User: A phenylalanine sits on a loop beside a run of isoleucine-rich strands in elongation factor Tu from Enterobacterales, and a helical minibinder is designed against that surface.

The target sequence is MKKAYATIILFETELGGRKSPIISDRYYACPLFFTTPKELTPHGFDCRMLVNEVGVDIYPGQSKDNIPIIFLSPDEVFPYLKIGTIFDIWENGYIGKGIITKI

The starting binder is MSESQEEMLEELEEVLKKLKKKLEKVKKKAAKSGNKGDKTELKQEAYMLEILIEVVERLMAKIKSQ

Model: All structures and outcomes here are computed, and none rests on a measured affinity. Each mutant is compared with the parent, the best design so far.

User: Binder M48, on helix 2, lies against target I9, F11, G96 and K97. Does M48I strengthen binding?

Model: Yes, stronger binding is predicted, and this becomes the parent. Isoleucine keeps all but G96. Its stiffer, branched side chain may suit this hydrophobic patch better than flexible methionine.

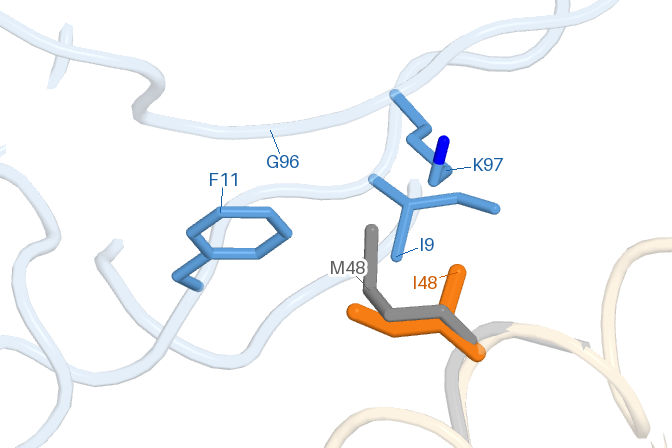
M48I beside target I9, F11, G96 and K97, with the old side chain gray, the new one orange and target residues blue. Here and below, any dashes link polar atoms that lie close in one sampled model; the text goes by what most predictions agree on, which may be fewer bonds.

User: Binder M8 grazes target I83, L19 meets I86, E41 brushes L15, and L52 covers I9, I86 and I99. Would M8I, L19W, E41H and L52Y hurt?

Model: Yes, they are predicted to hurt. W19 adds target I99 and Y52 hydrogen-bonds to the G98 backbone, but binder I51 leaves target S63. The large rings may crowd the interface, though no change is tested alone.

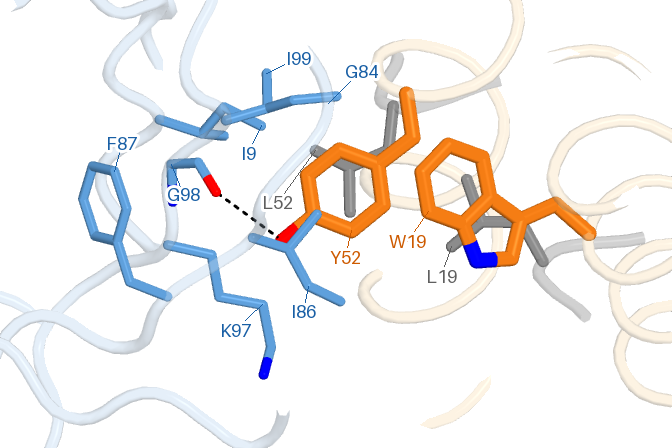
L52Y and L19W near target I9, I86, G98 and I99.

User: Binder E11 and R58 form salt bridges with target K82 and D65, while I51 and L52 share target I9. Is a mutant with E11A, I51H, L52Q and R58Y worth synthesizing?

Model: No, it is predicted to bind far worse, and no reliable way to dock it emerges. Losing the bridges while putting polar groups over hydrophobic strands may be too much.

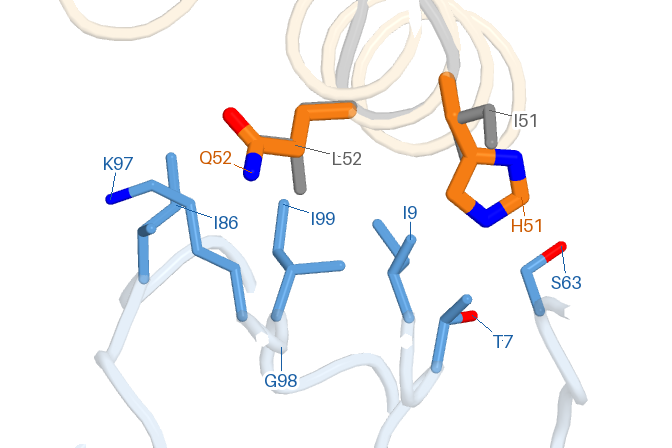
L52Q and I51H laid onto the parent's pose, near target I9, S63, I86 and I99.

User: Is M8Q favourable, given binder M8's faint contact with target I83?

Model: It is predicted to be neutral. Glutamine skims I83 just as lightly, suggesting a peripheral position.

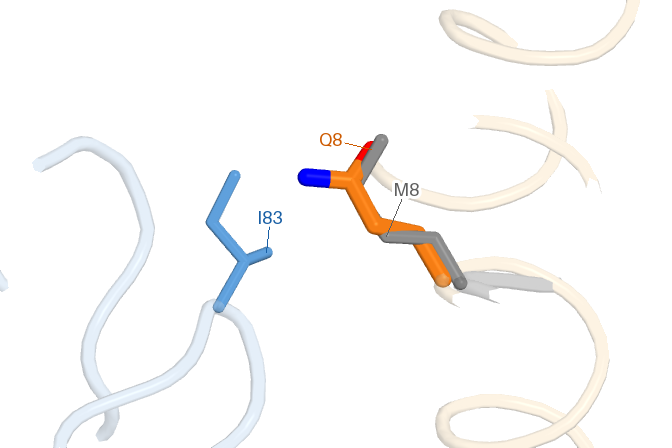
M8Q beside target I83.

User: Binder I51 rests on target I9 and S63. Does I51P tighten binding?

Model: No, predicted binding matches the parent's. Proline keeps I9 and loses S63, while binder Y47 gains target F11. Proline usually strains a helix, but the shifted contacts may compensate.

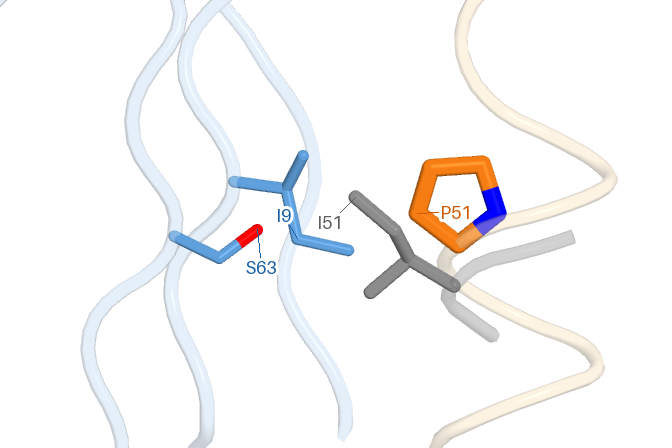
I51P beside target I9 and S63.

User: Binder L59 sits against target I83 and T101. Would L59F hurt?

Model: Yes, a large loss is predicted. Phenylalanine meets the same residues, so the contacts don't explain it; the ring may be too bulky.

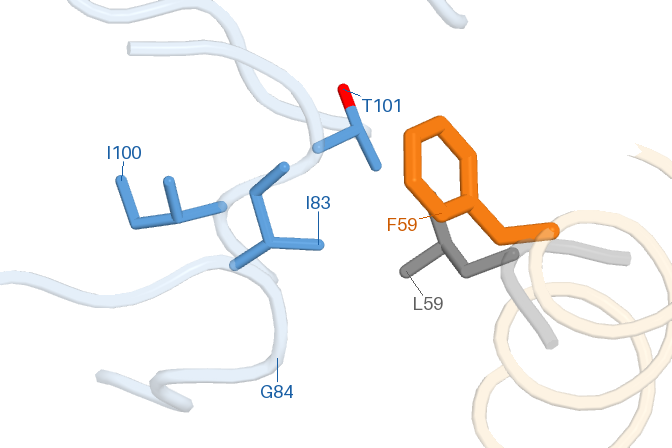
L59F beside target I83 and T101.

User: Binder M1 is free of the target, E11 pairs with target K82, T40 touches target L15, and E41 grazes it. Are M1S, E11Y, T40A and E41Q worth making together?

Model: Yes, likely worth it: predicted binding improves, making this the parent. Y11 trades the salt bridge for packing against target K82 and G84. A40 eases off target L15, Q41 settles against it, and binder Q44 gains a hydrogen bond to its backbone. Either the ring or the closer loop contact could be responsible.

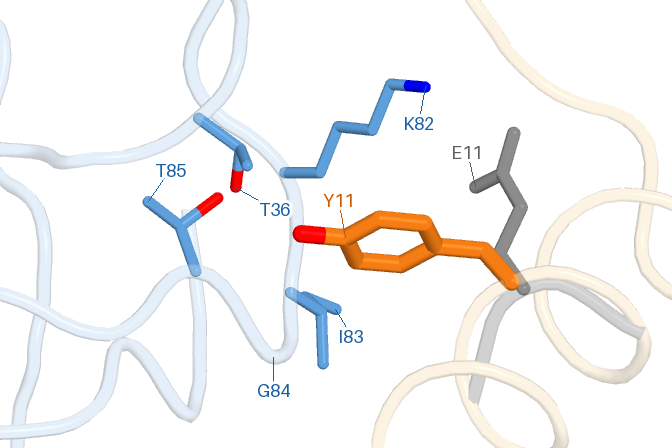
E11Y near target K82, I83 and G84.

User: Binder L12 skims target I83 and G84, A40 skims L15, I48 meets I9, F11 and K97, and R58 pairs with D65. Are L12D, A40R, I48Q and R58A favourable?

Model: No, they are predicted to be strongly unfavourable. R40 gains a salt bridge to target E12, but the D65 bridge disappears, Q48 keeps only F11, and binder Q44 loses its backbone hydrogen bonds. The new charge pair probably cannot offset those losses.

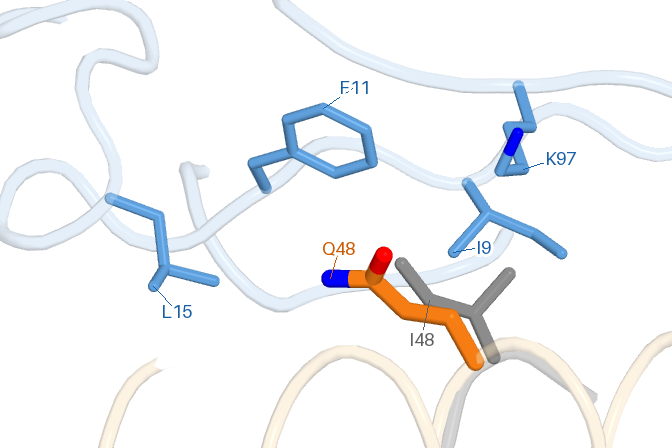
I48Q near target I9, F11 and K97.

User: Does I51G, removing the side chain over target I9 and S63, strengthen binding?

Model: No, predicted binding weakens. Glycine hardly reaches I9. Since proline holds that contact and is tolerated, some nonpolar bulk seems useful here.

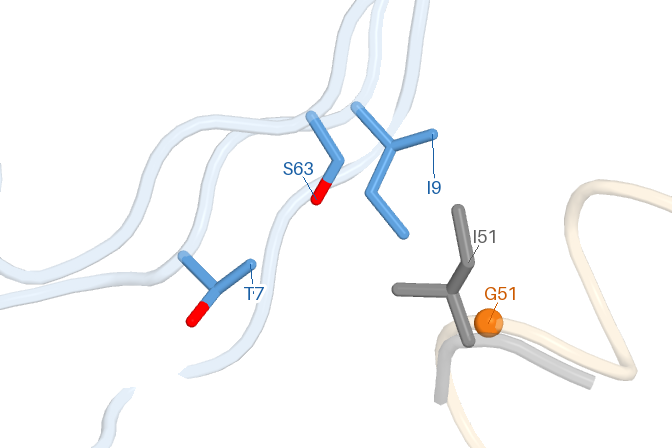
I51G near target I9 and S63.

User: Binder D38 has no lasting target contact. Would D38N hurt?

Model: No, no real effect is expected. Asparagine also stays clear, so the lost charge probably matters little.

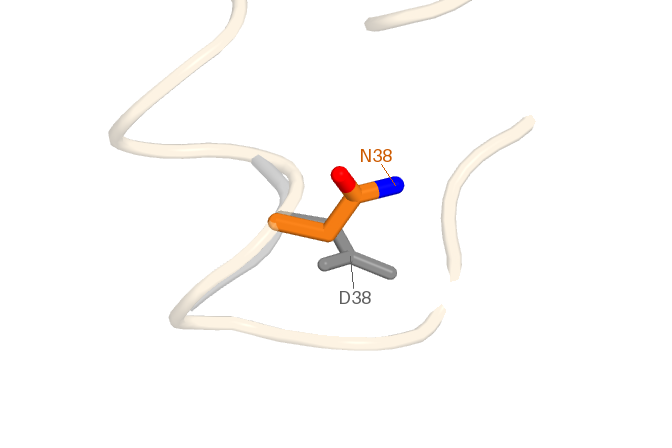
D38N, with no target residue close enough to draw.

User: Binder M8 still grazes target I83. Is M8Q worth making in this parent?

Model: Probably not; predicted binding looks unchanged. Glutamine now drifts off I83, a contact that seems dispensable.

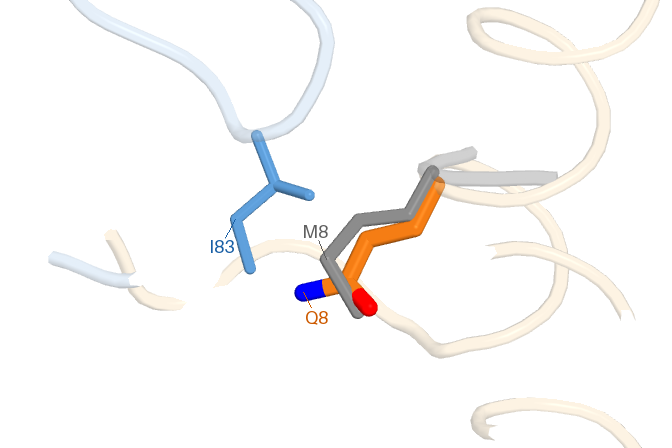
M8Q near target I83.

User: Binder Y11 meets target K82 and G84, V15 and L19 lie by I86, and Q44 contacts F11 and hydrogen-bonds to the E12 and L15 backbones. Are Y11W, V15A, L19I and Q44N favourable?

Model: No, predicted binding is far worse. W11 loses G84, A15 loses contact, and I19 keeps I86. N44 retains only packing with target L15. Asparagine may be too short for the hydrogen bonds, though the blame cannot be separated.

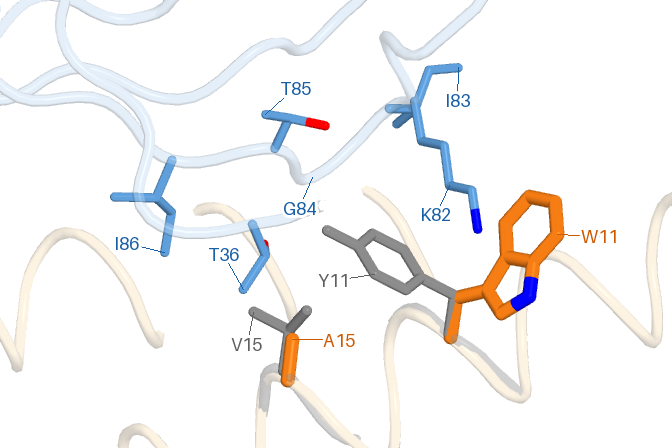
Y11W and V15A near target K82, G84 and I86.

User: Binder V15 only brushes target G84 and I86. Does V15L improve binding?

Model: No, it is predicted to match the parent. Leucine sits more firmly on both, but binder L52 loses I86, perhaps cancelling the gain.

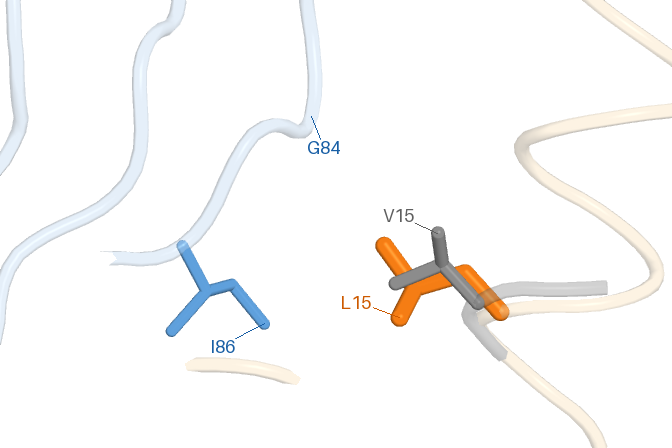
V15L beside target G84 and I86.

User: Binder V55 nestles against target T7 and I99. Would V55M hurt?

Model: Yes, it's predicted to hurt. Methionine swaps T7 for T101, and binder I51 loses target S63. The longer chain may nudge the helix out of place.

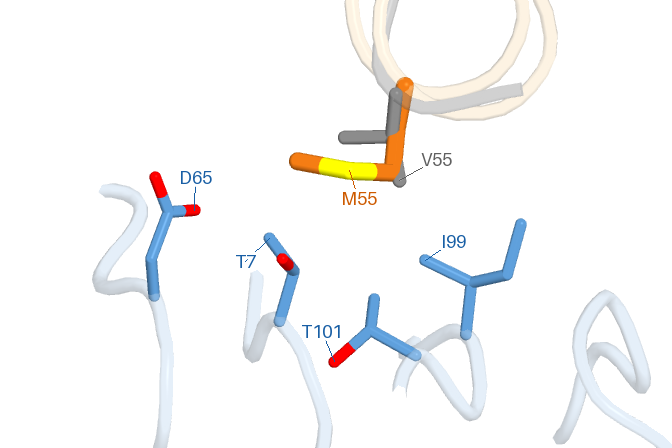
V55M near target T7, I99 and T101.

User: Binder Q41 meets target L15, Y47 grazes G61, I48 covers I9, F11 and K97, and R58 pairs with D65. Is combining Q41V, Y47V, I48L and R58Y worthwhile?

Model: No, it is predicted to bind worse. L48 keeps its partners, but V41 loosens, V47 and Y58 lose contact, and binder K22 nears the like-charged target K97. The missing salt bridge is one plausible cause.

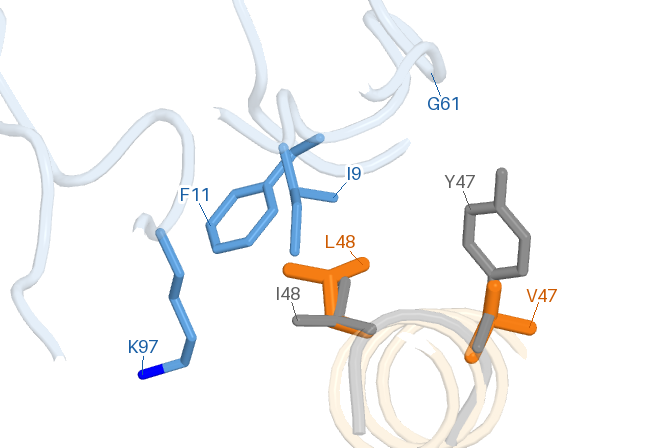
I48L and Y47V near target I9, F11, G61 and K97.

User: Binder E3, A30 and S65 stay off the target, while L59 meets target I83 and T101. Are E3L, A30Y, L59A and S65A favourable?

Model: They are predicted to be neutral. A59 just reaches I83, while L3 gains target K82. Either the leucine at 59 is dispensable or the new contact compensates.

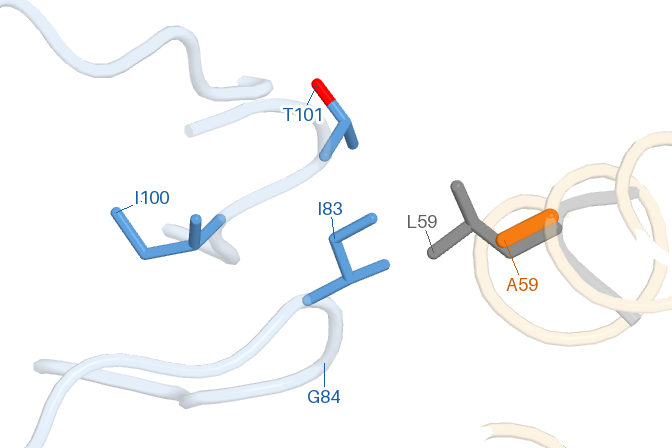
L59A near target I83 and T101.

User: Does V15Y build on binder V15's light contact with target G84 and I86 to bind more tightly?

Model: No, predicted binding weakens sharply. Tyrosine lies against I86, but binder Y11 loses target G84. A space that accepts leucine may be too tight for this ring.

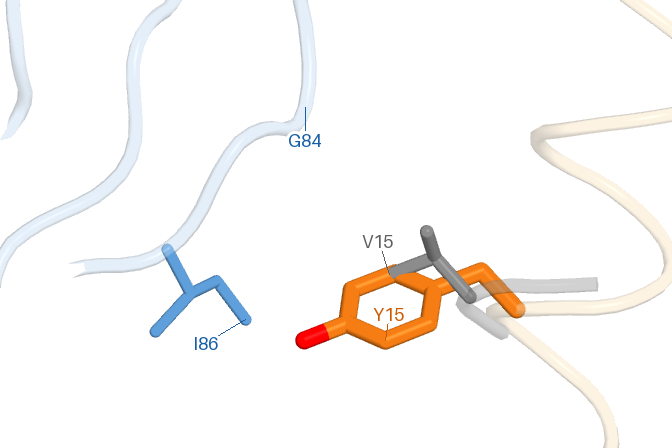
V15Y beside target G84 and I86.

User: Would L59F hurt this parent, where binder L59 still meets target I83 and T101?

Model: Yes, the predicted loss is again large. Both contacts persist, but binder I51 leaves target S63, hinting that the ring shifts the helix.

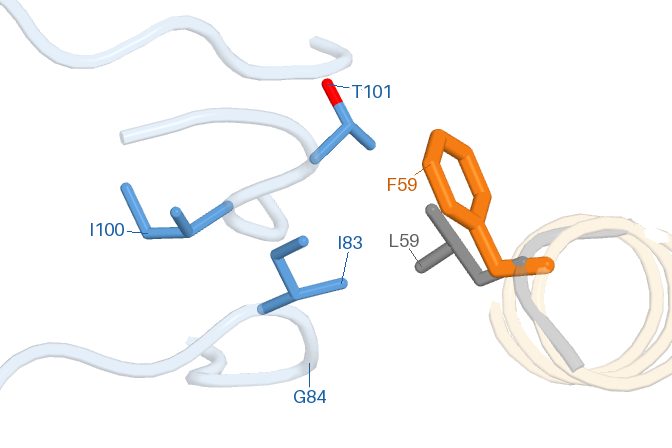
L59F next to target I83 and T101.

User: Binder Y11 meets target K82 and G84, L19 meets I86, A40 skims L15, and L59 meets I83 and T101. Are Y11Q, L19I, A40K and L59F worth combining?

Model: No, the mutant's predicted binding is weaker. F59 keeps its partners, Q11 makes only glancing contacts, I19 and K40 make none, and binder Q44 loses target F11 and its hydrogen bond to E12. L59F is a suspect, given its predicted effect alone.

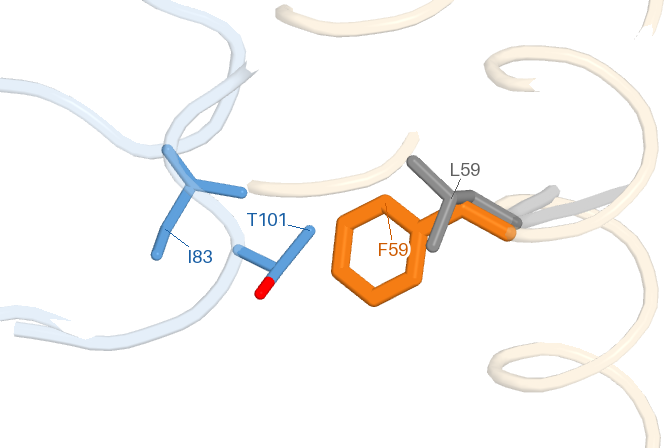
L59F near target I83 and T101, with the parent laid onto the new pose.

User: Which design comes out best?

Model: The one carrying M48I plus M1S, E11Y, T40A and E41Q, which has a confidently modelled interface and is predicted to bind better than the start.

Its sequence is SSESQEEMLEYLEEVLKKLKKKLEKVKKKAAKSGNKGDKAQLKQEAYILEILIEVVERLMAKIKSQ

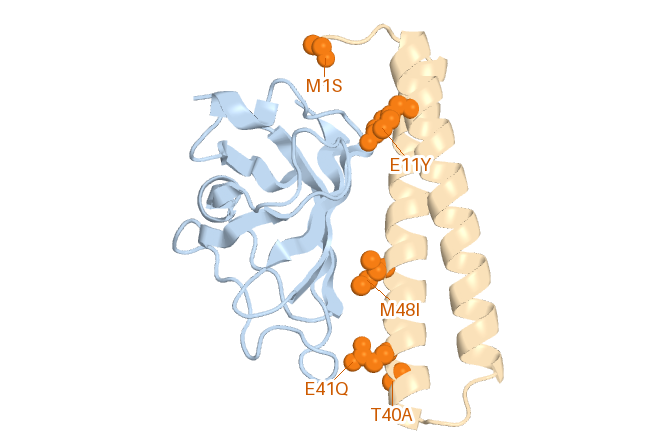
The whole final complex, with the target pale blue, the binder pale orange and side chains that differ from the start as orange spheres.

User: What does this target want from a binder?

Model: The predictions favor aliphatic side chains along helix 2: I48 on target I9 and F11, I51 beside it, L52 across I9, I86 and I99, and a compact V55 on T7 and I99. Around them, binder Q44 hydrogen-bonds to the target loop's backbone, Q41 meets target L15, and R58 pairs with D65, while helix 1 lays Y11 on K82 and G84 and L19 on I86. Support for these, and for L52, comes only from contacts and combined changes.

Binder positions 8 and 38 look tolerant, and 15 accepts valine or leucine. The predictions argue against tyrosine at 15, phenylalanine at 59, methionine at 55 and glycine at 51, and, less directly, against polar side chains at 48 and 52.